Redesigning a minibinder against a minor tail protein

The target is a minor tail protein, represented by this sequence: MSDDDQTAPKPYALDDPTVLRLGKFLRNTPLSNNQFAPIPDPLSELVAQAVCNYTQDLVWSGEVRDFVPLGHWEATPDLGDVQVETVSGEVTRMIHRVTGISVLGESPDQAWKLLRERVRQHNG

The starting minibinder has this sequence: GLAEYVDVEFRTPNGISRDARFRRKKVDPSSKKSLEDKYLRVIAIEIKAQLKKIGISGLSEEILFELLKRFFKEEPGFRFEVVKVRYVSEEEQ

All structures and outcomes here are computed predictions, and none has been confirmed by experiment.

1. The substitution L51N, in the binder's first helix, is expected to reduce affinity. Leucine rests against target V47, whereas asparagine only grazes L46, V47 and A50 on that target helix. Binder L64 also loses target V47, and binder L67 loses target I39. A short, polar side chain probably offers too little hydrocarbon for this greasy patch. The starting design remains the parent.

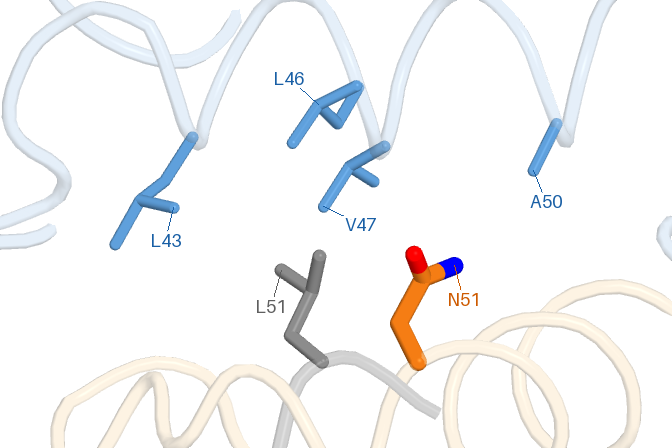
Binder substitution L51N, with the old side chain in gray, the new one in orange and target L43, L46, V47 and A50 in blue. The close-ups each come from a single predicted structure, whose polar contacts are dashed; a bond that most other predictions lack is treated as absent in the text.

2. With R18W, in the binder's second strand, predicted binding is weaker. The arginine lies against target Y54, hydrogen bonds to it and forms a salt bridge with D57, although it sits near the like charge of target R93. The mutant cannot be placed reliably on the target, so its contacts are unknown. Losing the salt bridge is a plausible cost, and R18 stays.

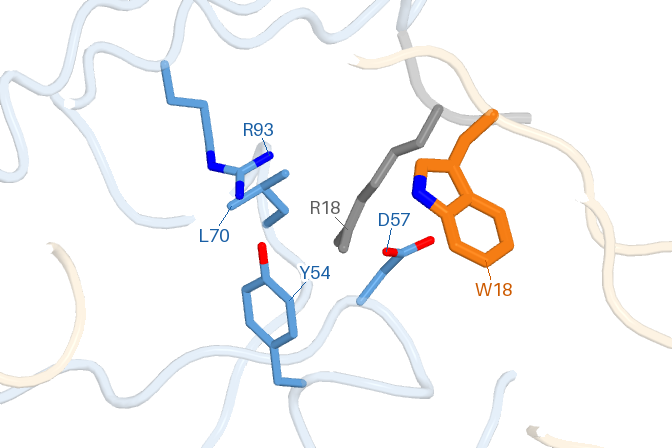
R18W overlaid on the parent's pose, beside target Y54, D57, L70 and R93.

3. I54M changes the first helix, and the modelled interface improves. Isoleucine only brushes target W60, while methionine settles against both W60 and F67. Its longer, unbranched side chain probably reaches aromatic rings that the stubbier isoleucine cannot, and sulfur generally pairs well with such rings. This mutant becomes the parent.

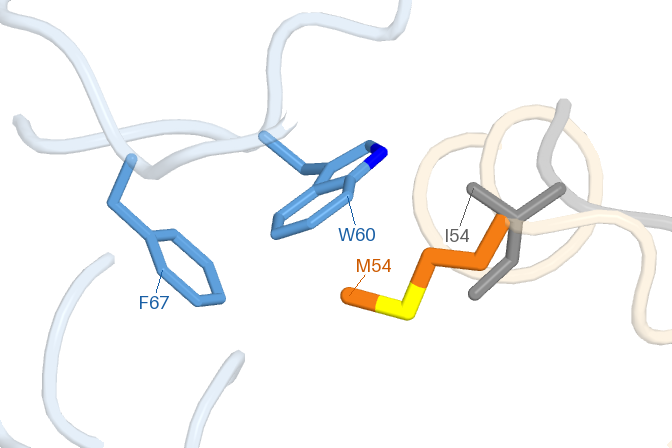
I54M next to target W60 and F67.

4. D19M+A20V+M54Y+F78N is strongly disfavored by the calculation. In the parent's second strand, D19 makes a backbone hydrogen bond with target L104 and a salt bridge with R118, while A20 makes little contact. Binder M54 meets target W60 and F67, and loop residue F78 lies against target T18, C52 and T55. No dependable arrangement emerges for the mutant, so contacts cannot show which substitution does the damage. None is kept.

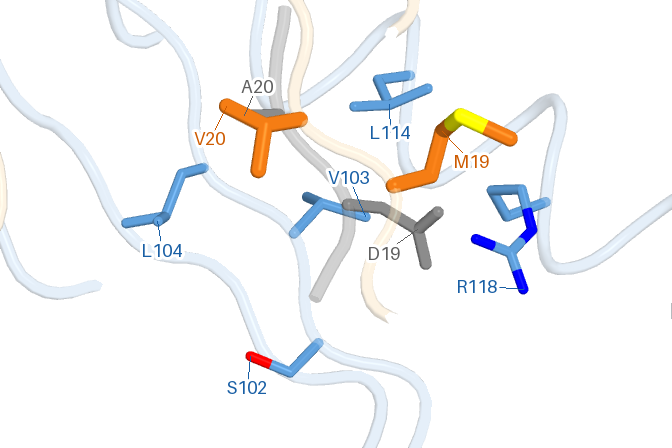
D19M and A20V overlaid on the parent's pose, with target S102, V103, L104, L114 and R118.

5. The first-helix mutant Q50Y+K53M is expected to be a weaker binder. Binder Q50 touches target V59 and hydrogen bonds to the backbone of W60; tyrosine leans on target A50 and W60 without that bond. Methionine at 53 gives up the lysine's salt bridge with target E85 and finds no lasting partner. The extra hydrophobic surface seems not to repay the lost polar interactions, though either substitution could be responsible. The parent stands.

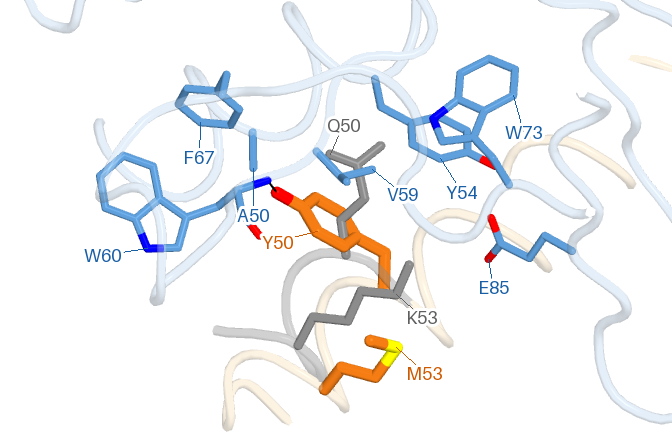
Q50Y+K53M among target A50, V59, W60 and E85.

6. Under R23Q+Q50R, the modelled interface deteriorates. In the second strand, glutamine at 23 keeps a backbone hydrogen bond to target E106 but no longer nestles against it. Arginine at 50 reaches target Y54 and L70 and pairs with E85, abandoning V59 and the W60 backbone. Binder E46 and I47 also lose target V87 and A50, respectively. The new salt bridge apparently cannot offset these losses, and both substitutions are dropped.

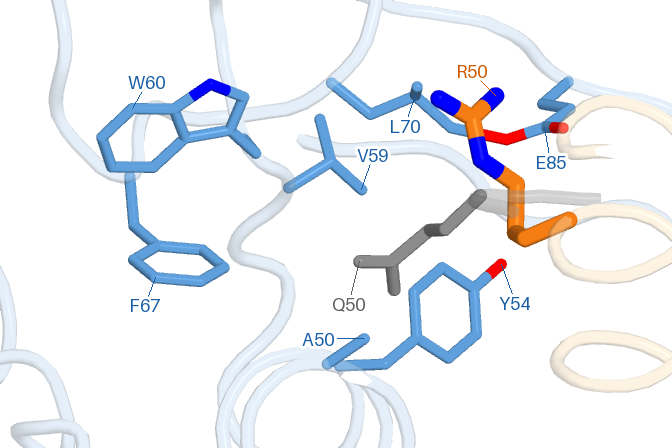
Q50R with target Y54, V59, W60, L70 and E85.

7. L51K leaves predicted binding about the same. Lysine lies against target V47 as leucine does, while elsewhere contacts are both gained and lost. Its long hydrocarbon stem can probably stand in for leucine, which would explain why a charged residue is tolerated where the shorter asparagine is not. The parent keeps L51.

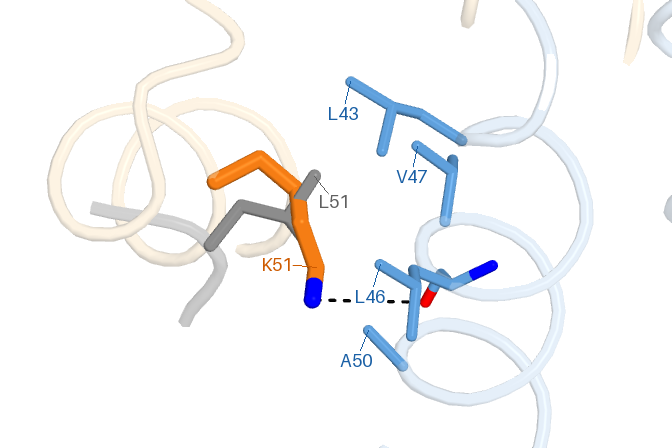
L51K beside target L43, L46, V47 and A50.

8. I45E+L67T, with a substitution in each helix, is expected to reduce affinity. Binder I45 covers target V91, but glutamate merely skims R97. Binder L67 fits among target L26, T29, L31 and I39, of which the smaller threonine retains only L26. The binder shifts, and its D19 loses the backbone bond to target L104. Both substitutions put polar groups where there was hydrophobic packing, so either may be at fault, and neither is kept.

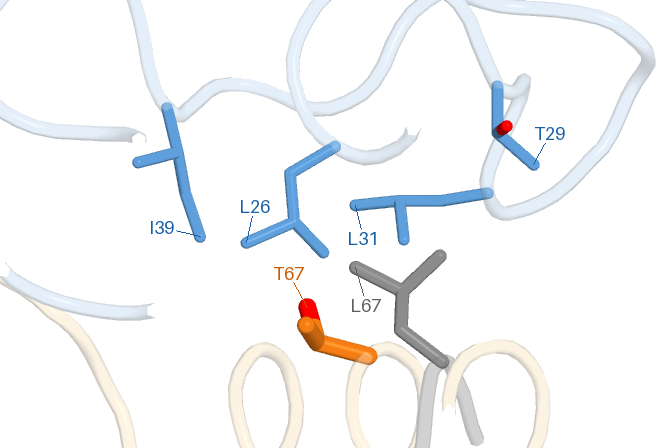
L67T with target L26, T29, L31 and I39.

9. The calculation favors I16T+I47V. In the second strand, threonine turns a simple contact with target D57 into a hydrogen bond, and a hydroxyl is a natural partner for a carboxylate. In the first helix, the new valine keeps target A50 and V51 and exchanges target Y54 for target V47. Binder R18 gains target L70, though binder E46 loses its hydrogen bond to Y54. The credit cannot be divided, and both substitutions enter the parent.

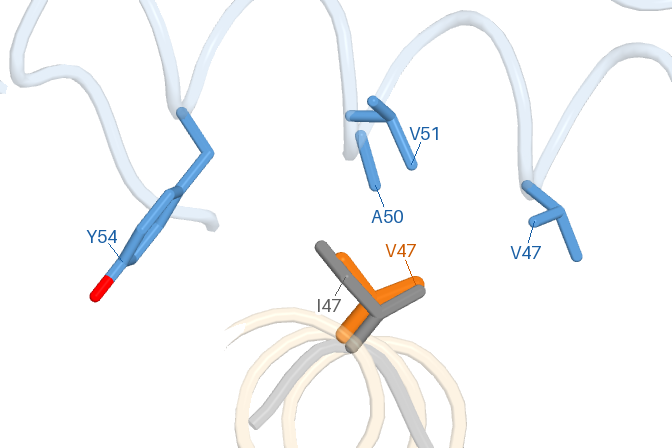
Binder I47V facing target V47, A50, V51 and Y54.

10. For D7Y+E46S+A49R+Q50Y, predicted binding is far weaker. Tyrosine at 7, in the first strand, finds no stable contact. In the first helix, serine at 46 hydrogen bonds to target Y54 but gives up V87 and the R93 salt bridge, while arginine at 49 pairs with target D78. Tyrosine at 50 again forfeits the bond to the target's W60 backbone. The binder moves and loses its D19 backbone bond to target L104, suggesting disruption well beyond the altered sites. The parent is unchanged.

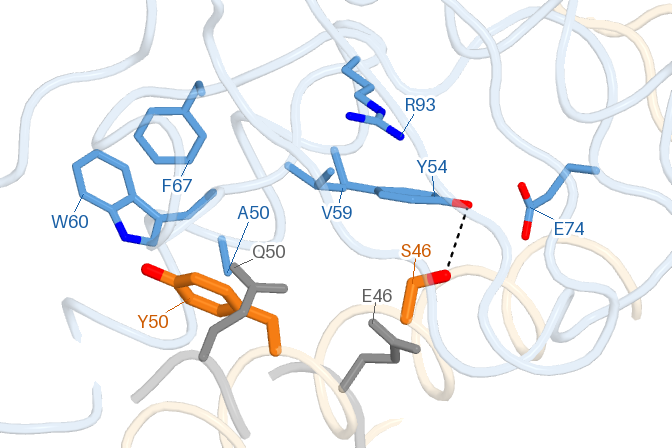
Q50Y and E46S near target A50, Y54, V59, W60 and R93.

11. The loop substitution F78Y is expected to leave affinity essentially unchanged. Phenylalanine contacts target T18, C52 and T55, whereas tyrosine contacts target T18 and R21. Binder D19 gains a backbone bond to target S102, but binder T16 loses its bond to D57. These exchanges seem to cancel out, and F78 stays.

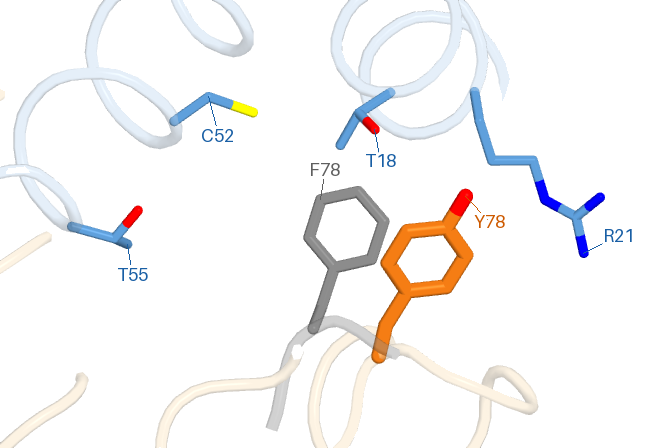
F78Y with target T18, R21, C52 and T55.

12. With T16I+L67F, the modelled interface holds roughly level. Restoring isoleucine at 16 removes the hydrogen bond to target D57. Phenylalanine at 67 keeps target L26, L31 and I39 while losing F25 and T29. This patch may accept another large hydrophobic residue, although opposing effects of the two substitutions could be hidden. Neither is carried forward.

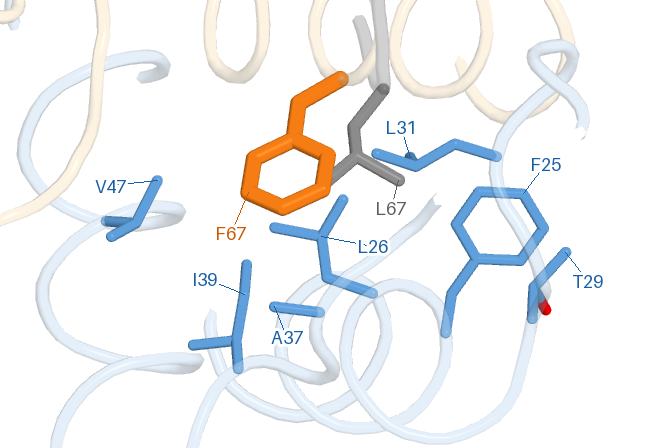
L67F among target F25, L26, T29, L31 and I39.

13. K38R+E46M+I56V is expected to be a stronger binder. Arginine at 38, in the first helix, preserves the salt bridge with target E106, and loop position 56 makes only glancing contact before and after. Methionine at 46 surrenders the salt bridge with target R93 but lies against that residue, retains Y54 and V87, and adds V91. Binder A49 also gains target V87. A flexible, nonpolar side chain plausibly suits this largely hydrophobic surface, though E46M is not tested alone. All three join the parent.

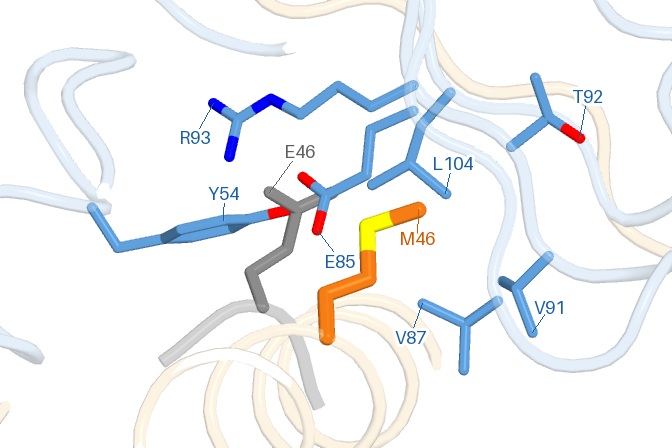
E46M with target Y54, V87, V91 and R93.

14. N14R+D19F+V47I+F78L is expected to enhance affinity. Loop position 14, previously without a steady partner, now hydrogen bonds to the backbone of target T7. Phenylalanine at 19 loses the salt bridge with target R118 but rests against R118 and I101, and its backbone pairs with S102 as well as L104. Isoleucine at 47 adds target A50 to V51 and Y54, while leucine at 78 largely withdraws from the target. Better strand pairing and packing may outweigh that retreat, but no substitution is isolated. This mutant is the new parent.

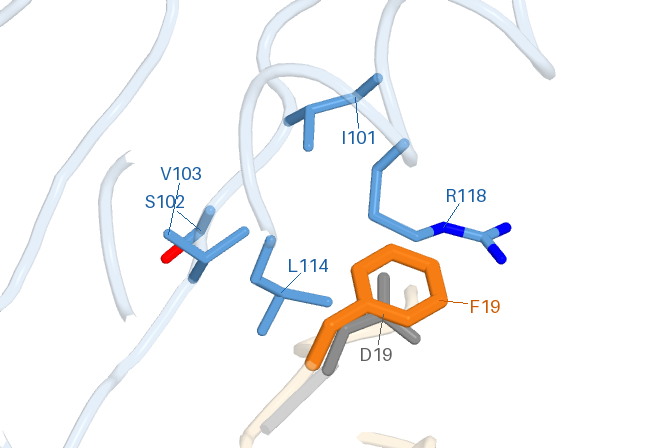
D19F beside target I101, S102, V103, L114 and R118.

15. With R18N+K53W+M54R+L68K, the modelled interface deteriorates sharply. Asparagine at 18 loses the salt bridge with target D57, and tryptophan at 53 loses a backbone hydrogen bond to target W60. Arginine at 54 keeps target W60 and F67 and bonds to Q49, but leaves L46 and A50. In the second helix, lysine at 68 still meets target V51, while binder F71 loses L26 and V51. Charges beside hydrophobic surfaces may compound the lost polar bonds. All four are discarded.

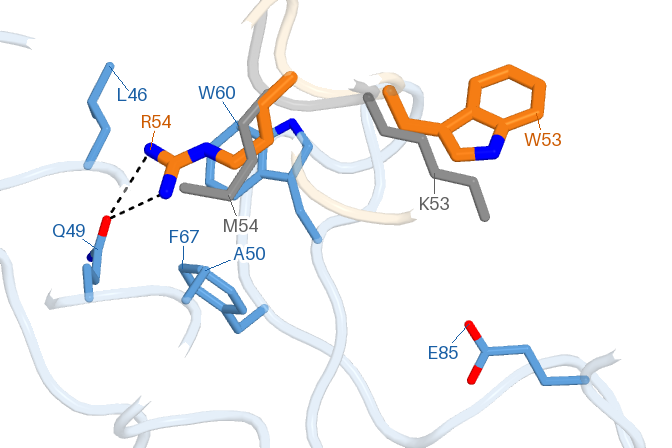
M54R and K53W near target L46, Q49, A50, W60, F67 and E85.

16. I43M+M54I+L59Q+E75D is disfavored by the calculation. Methionine at 43, in the first helix, keeps target Y54. In the loops, glutamine at 59 retains target I39 but not P38, and aspartate at 75 keeps the salt bridge with target R21 but leaves L22. Isoleucine at 54 loses hold of target L46, A50, W60 and F67, and the hydrogen bonds from binder Q50 and K53 to W60 vanish. M54I is the likeliest culprit, since the opposite substitution helps on its own. The parent is retained.

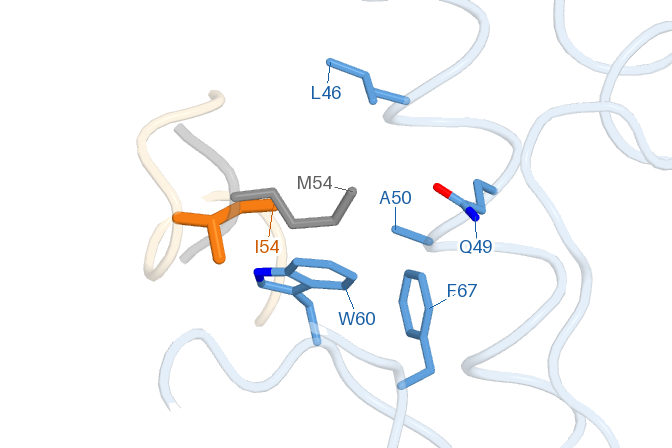
M54I with target L46, Q49, A50, W60 and F67.

The best design overall is mutant 14, with this sequence: GLAEYVDVEFRTPRGTSRFARFRRKKVDPSSKKSLEDRYLRVIAIMIKAQLKKMGVSGLSEEILFELLKRFFKEEPGLRFEVVKVRYVSEEEQ

It differs from the start by N14R+I16T+D19F+K38R+E46M+I54M+I56V+F78L, position 47 having returned to isoleucine. Its interface is confidently modelled, and its predicted binding is far stronger than that of the starting design.

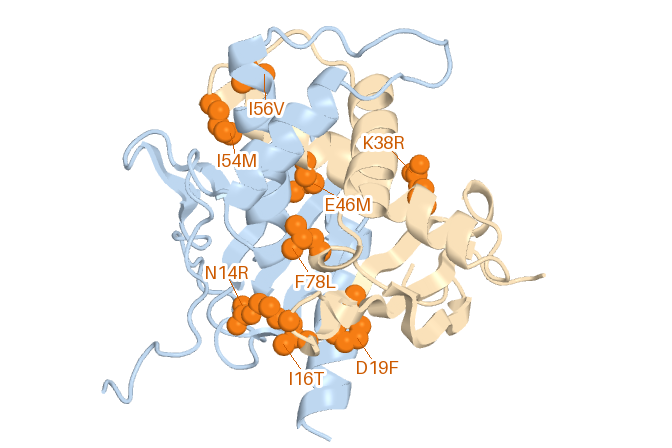
The whole final complex, with the target in pale blue, the binder in pale orange and side chains that differ from the start as orange spheres.

Against this target, the predictions favor a broad hydrophobic face on the binder's helices. The clearest preference is methionine at 54, reaching target W60 and F67. Position 51 appears to need enough hydrocarbon to meet target V47, which leucine or lysine supplies. Binder M46 and I47 flank target Y54, while L67, L68 and F71 cover the surface around target L26 and V51, although support for these comes from contacts and combined substitutions.

Along the binder's second strand, the favored design pairs the backbones of F19 and R21 with target L104 and sets an aromatic ring against target I101 and R118. It also keeps specific polar partners: binder R18 with target D57, binder Q50 with the target's W60 backbone, a positive residue at 38 with target E106, and acidic residues at 74 and 75 with target R21.

The calculations disfavor asparagine at 51 and tryptophan at 18, along with combinations that replace Q50 or M54 or make positions 45 and 67 polar. They also suggest caution about adding a salt bridge at the expense of existing packing or backbone hydrogen bonds.